The site on this actinomycete maleylpyruvate isomerase family mycothiol-dependent enzyme posed a mixed chemical problem. Hydrophobic helix faces lay beside acidic and basic side chains, so a nanobody had to cover greasy surface while accommodating charges of both signs. All structures here were computed, and every gain or loss in binding was a prediction rather than a measurement.

Target: MPKLSDSEIWTLTARERTEFADFLALLTPEQWDSDSLCGAWRVRDVVAHCVQSCTDTTGKVLWGIVKAGGRPMVYFERSARKTGDKLSSEQLIASLRSVIDSERVFPQITPAMMLSDVLIHQQDVRRPLGLTRVIPTDRLECALDTEVTNKFVSGDGKHFKGFNLRATDIDWSYGEGPEVTGSAEALLMVIARRKSATRDLSGPGAAALSARLTGSG

Starting nanobody: QVQLVESGGGSVQAGGSLRLSCAASGYTLSSNANGWFRQAPGKEREGVAALIPELGEAYYADSVKGRFTVSLDNAKNTVYLQMNSLKPEDTALYYCAAYRLSLSSSYSLRRFGYWGQGTQVTVSA

Predicted structure:
């Protein structure tokens, strides 16, 4: 695939946000309160976080992290849950729709990272609910290319060194070594460190990669 | 590669002043967010001050507002915490940290940026 421009990436991001909002509008109240793949977050909290990623100022986020003792995950967990507790599902959907066209990024965050973030978070909601979708190839490739070398997520590829990651449903691969196969979505979720997605991997490298990522250190 | 080194700690009587320094190498403080933290024995680490040089913004915990000031010297790549009117309650190990911000758990750092080793501040009554 040709490299996407920032403008094209923002167009895909707006589509992803729109589709996420449309999907969320179909959920029952019980599903809104159910757990996501983000262990501390219910569905409503994931949505709150996606909105906050577009609306929170750098100063608010920094100071929040500092008040949490310099623990970013503690801050994000608490901030998302606070908003998730405060707003109704209807208000959360409306908030998400209000940021569909947002191009706001924090320092050191690229448009591709923003696309990847909302794509992964939609899957954090869908996977525990068993509500699958077909993800367009261009979004998957952009997210995979971005995340597999992302310093903040994959250690600039170090976590996957020594494996050949190969998608079975799109033309994408990364690295060298024993082959690890899965759908592009499964590979993306594993790269994003969602441990449960390792169950969807196959190939001669799969057991070793799974062990590396799930706690054998 | 990246190092943050705190200095300027020590013992002082209540009402006194100290200036902590955090010198960075391999990392440009003016292009990133910076924070000061402290941890007293038996307590959780707490944020004391934060600085975002690009925005000209500084933040302070309520317990230190009006007494502590954070600043940056670009030429020395060093952030300072000026601590005035010190109280025994300010006794703690003080750390500086440099942050890379992430918008979501997908991109969240497993650990917060880079941290110094800390410098002890002891305030006697």

Numbering runs sequentially along each chain, not by an antibody scheme. Each variant was built from and compared with the template, the best design up to that point. All changes were in the binder.

## Arginine at 102

Ser102→Arg replaced a CDR3 serine that only grazed target Phe76 and Ile109. The variant was inferior by the score. Arginine formed a salt bridge with target Glu147 and lay against Met113 and Phe152, while binder Ser105 left target Trp41. These contacts did not clearly explain the decline.

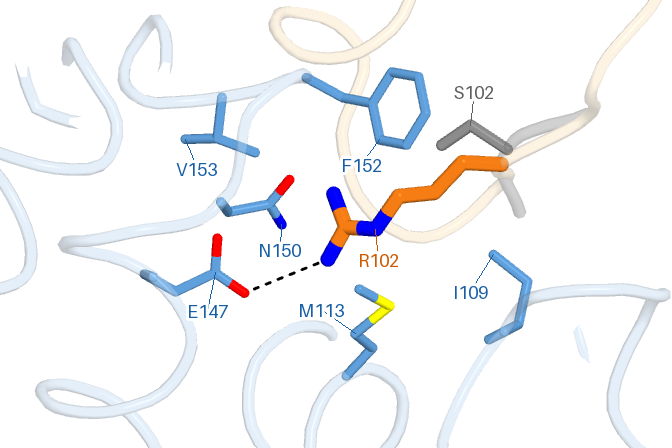
Ser102→Arg near target Met113, Glu147 and Phe152, with the old side chain gray, the new one orange and target residues blue. Each close-up shows one of several predicted models, with close polar atoms joined by dashes; the text counts only contacts that most of the models share.

## Tyrosine at 102

Ser102→Tyr put a ring in place of the same lightly engaged serine. It was predicted to be tolerated, without benefit, and was not kept. Tyrosine met target Phe152, but binder Tyr99 lost target Leu62, perhaps an even trade. Bulk alone therefore seemed an unlikely explanation for the arginine result.

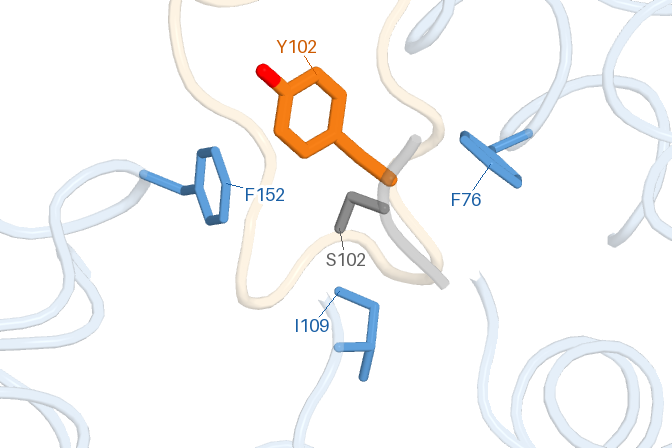
Ser102→Tyr with target Phe76, Ile109 and Phe152.

## Positions 32 and 106

Asn32→Asp/Ser106→Ala altered a CDR1 asparagine hydrogen-bonded to target Gln108 and a CDR3 serine that skimmed Asp117, His121 and Arg194, among others. The pair was predicted to be damaging. Neither new residue held a steady contact, and binder Leu103 lost its backbone hydrogen bond to target His49. Losing polar anchors without replacement was a plausible cause.

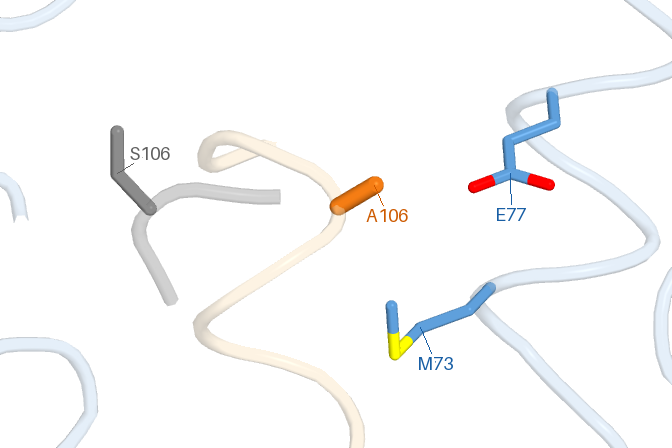
Ser106→Ala near target Met73 and Glu77, with the old binder laid onto the new pose.

## Positions 106 and 107

Ser106→Met/Tyr107→Lys changed that serine and its neighbor, which lay against target Met113, Asn150 and Val153 and hydrogen-bonded to Glu147. By the score, this variant was inferior. Methionine reached target Cys38, Trp41 and Met73, but lysine sat beside Arg193. Repulsion between these positive charges may have contributed, although neither change was tested alone.

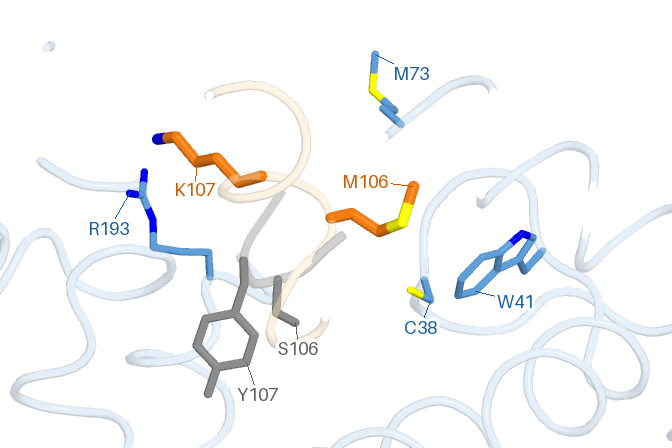
Ser106→Met/Tyr107→Lys with target Cys38, Trp41, Met73 and Arg193, the old binder laid onto the new pose.

## Positions 106 and 110

Ser106→Asp/Arg110→Leu replaced the loosely placed serine and a CDR3 arginine close to the like charge of target Arg193. The combination was predicted to be advantageous and became the template. The pose shifted: Asp106 formed a salt bridge with target Arg194, and Leu110 settled against Val61, Phe106 and Ile109. Binder Tyr99 also gained a hydrogen bond to the backbone of target Pro107. Better charge matching and new hydrophobic contact were both plausible causes, and could not be separated.

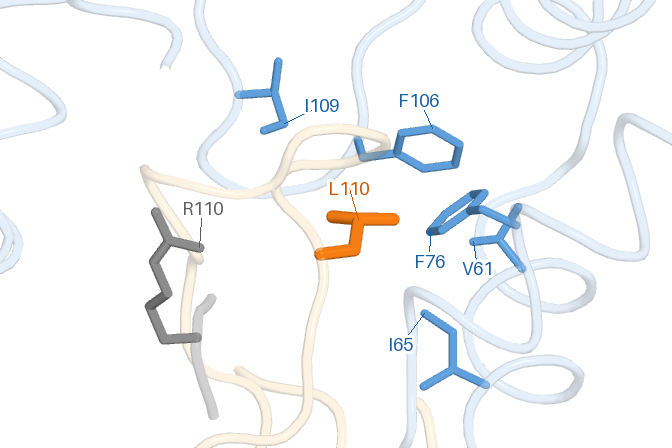
Arg110→Leu with target Val61, Phe106 and Ile109, the old binder laid onto the new pose.

## Leucine at 112

Phe112→Leu shrank a CDR3 residue that now rested on target Leu62, Ile65 and Val66. This variant was far inferior by the score. The pose moved, leucine ended up at target Phe152, and framework Gly47 lost its backbone hydrogen bond with target Val66. The broad ring had probably held the binder against this helix in a way leucine could not.

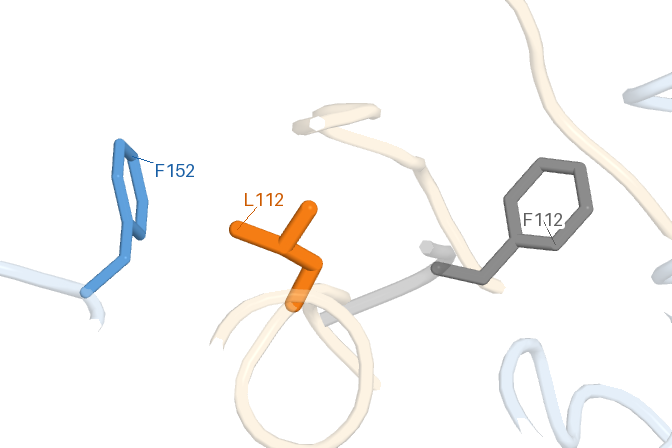
Phe112→Leu with target Phe152, the old binder laid onto the new pose.

## Positions 52 and 112

Ile52→Gly/Phe112→Val trimmed a CDR2 residue touching target Leu62 and the phenylalanine covering the same helix. The prediction was severely damaging. The binder could not be placed reliably, so no new contacts could be read. Loss of hydrophobic cover was a likely cause, consistent with the leucine variant, but the glycine's share was unknown.

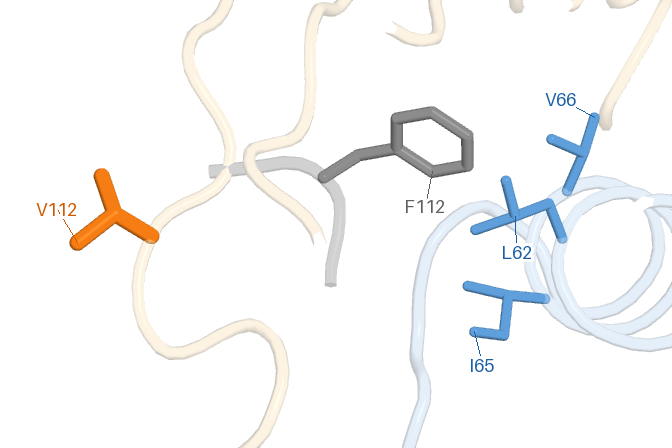
Ile52→Gly/Phe112→Val at position 112, with target Leu62, Ile65 and Val66 and the variant laid onto the template's pose.

## Arginine at 107

Tyr107→Arg replaced a ring that now lay against target Cys38, Trp41 and Met73, in a residue hydrogen-bonded to Ala40 and His49. The score was essentially unchanged, and the template stayed. Arginine retained target Trp41 and Met73, though binder Asp106 lost its salt bridge. Arginine's long aliphatic stem may have stood in for the ring.

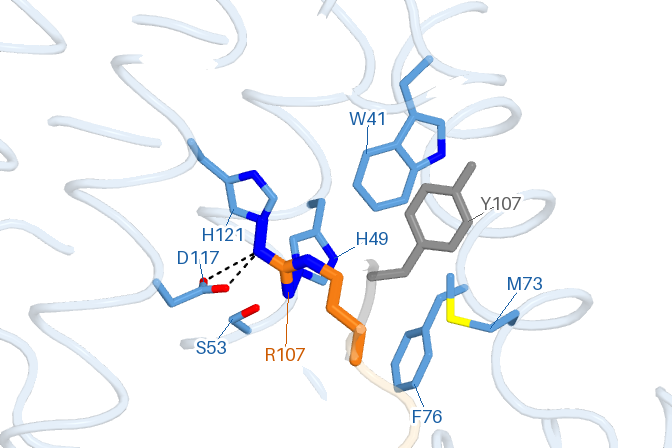
Tyr107→Arg with target Trp41, His49 and Met73.

## Positions 107 and 110

Tyr107→Trp/Leu110→Arg enlarged that ring and restored arginine where leucine met target Val61, Phe106 and Ile109. Together they were predicted to be highly damaging. The pose shifted, neither residue kept a steady contact, and binder Tyr99 lost its hydrogen bond to target Pro107. A charge probably suited the hydrophobic patch poorly, though the tryptophan could also have been responsible.

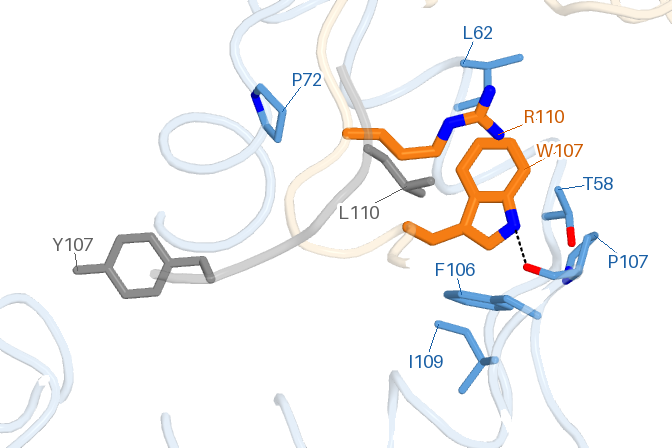
Tyr107→Trp/Leu110→Arg with target Leu62, Phe106 and Ile109, the old binder laid onto the new pose.

## Serine at 111

Arg111→Ser shortened a CDR3 side chain that leaned on target Pro72. The variant was superior by the score and became the template. Serine only brushed the proline, while binder Arg45 gained a backbone hydrogen bond to target Arg71 and binder Tyr99 pressed against target Pro107. The Asp106 salt bridge disappeared. Removing a bulky positive side chain may have let other residues settle closer.

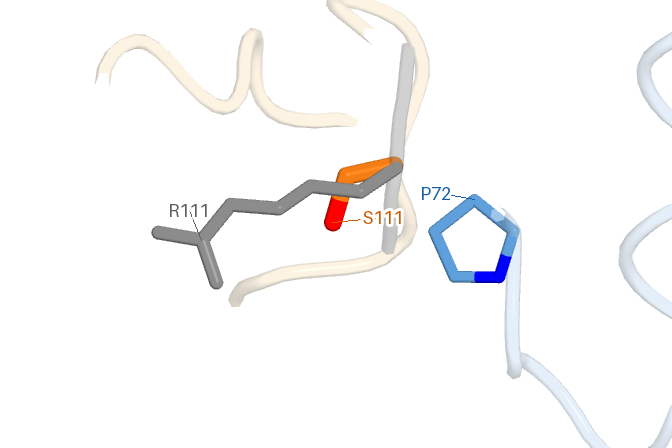
Arg111→Ser beside target Pro72.

## Positions 103 and 107

Leu103→Tyr/Tyr107→Asp changed a CDR3 leucine touching target Asn150 and Ser154, and the tyrosine against Cys38, Trp41, Met73 and Glu77. The pair was predicted to be tolerated, with no gain, and was set aside. Tyr103 added target Met113, while Asp107 kept only Met73 and formed a salt bridge with Arg194. Gains and losses may have cancelled.

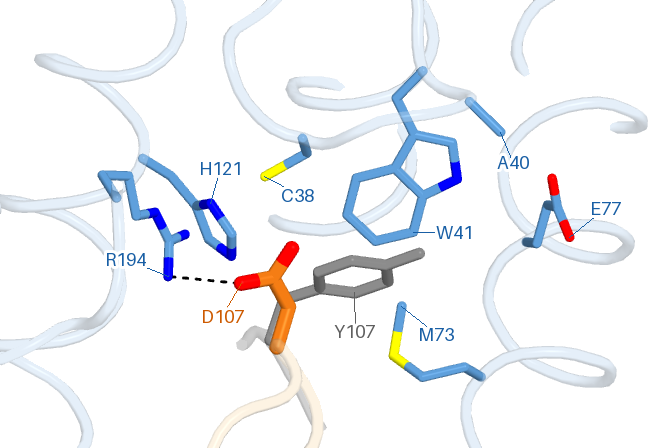
Tyr107→Asp with target Trp41, Met73 and Arg194.

## Methionine at 105

Ser105→Met lengthened a CDR3 residue in faint contact with target Met73. The score hardly moved, so serine stayed. Methionine merely grazed target Lys151, suggesting that it found little surface to bury.

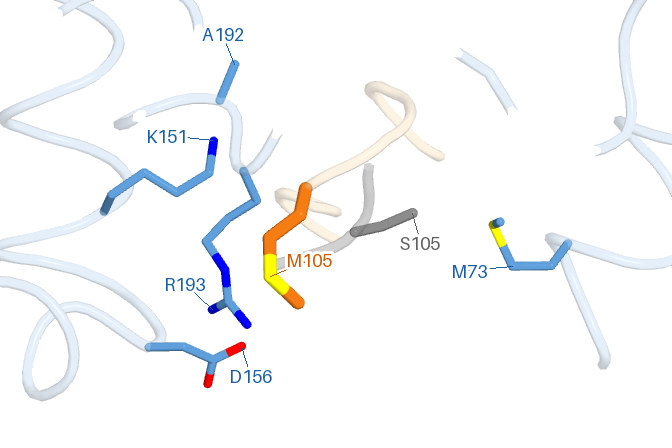
Ser105→Met with target Met73 and Lys151.

## Tryptophan at 52

Ile52→Trp enlarged the CDR2 residue lying on target Gly59 and Leu62. This change was predicted to be damaging. Tryptophan touched target Thr58 and Trp63 instead, and binder Tyr59 traded target Gly59 for Val66. The large ring probably fitted this stretch of helix less closely than isoleucine.

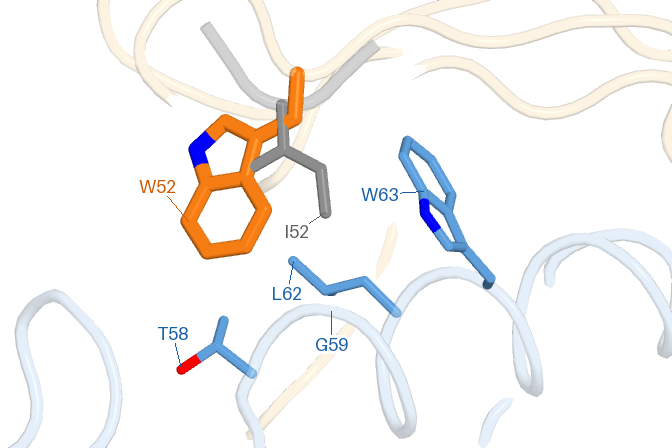
Ile52→Trp with target Thr58, Gly59, Leu62 and Trp63.

## Positions 55 and 103

Leu55→His/Leu103→Tyr replaced a CDR2 leucine on target Thr58 and the CDR3 leucine at target Asn150 and Ser154. Superior by the score, this variant became the template. Histidine made no steady contact, but binder Glu54 now hydrogen-bonded to target Thr58. Tyr103 added target Met113 and a backbone hydrogen bond to Asp156, and binder Ser104 gained one to target Arg193. These polar contacts may explain the gain, but neither change was isolated.

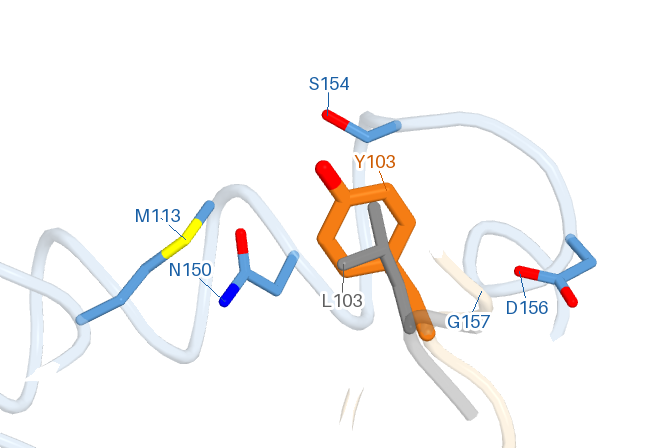
Leu103→Tyr with target Met113, Asn150, Ser154 and Asp156.

## The resulting design

The best design carried Leu55→His/Leu103→Tyr/Ser106→Asp/Arg110→Leu/Arg111→Ser. It was far superior to the start by the score, and its interface was predicted with confidence.

Final nanobody: QVQLVESGGGSVQAGGSLRLSCAASGYTLSSNANGWFRQAPGKEREGVAALIPEHGEAYYADSVKGRFTVSLDNAKNTVYLQMNSLKPEDTALYYCAAYRLSYSSDYSLLSFGYWGQGTQVTVSA

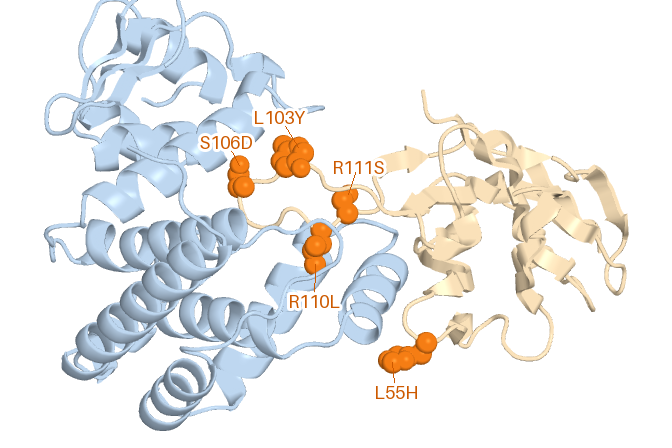
The whole final complex, with the target pale blue, the binder pale orange and side chains that differ from the start as orange spheres.

The predictions favored hydrophobic cover for the target helix bearing Leu62, Ile65 and Val66, notably phenylalanine at binder 112 and isoleucine at 52. They also favored leucine at 110, facing target Phe106 and Ile109, together with aspartate at 106 beside target Arg193 and Arg194. A small serine was preferred at 111, and tyrosine at 103 when paired with histidine at 55. Binder Tyr107 covered target Trp41 and Met73, though arginine was tolerated there. Unchanged supports included binder Tyr99 at target Pro107, framework Glu44 at target Arg71, and framework Phe37 and Gly47 at target Val66.

The predictions argued against shrinking binder Phe112, putting tryptophan at 52 or placing arginine at 102. Less certainly, they discouraged arginine at 110 and positive charge aimed at target Arg193. A new salt bridge alone did not guarantee better predicted binding.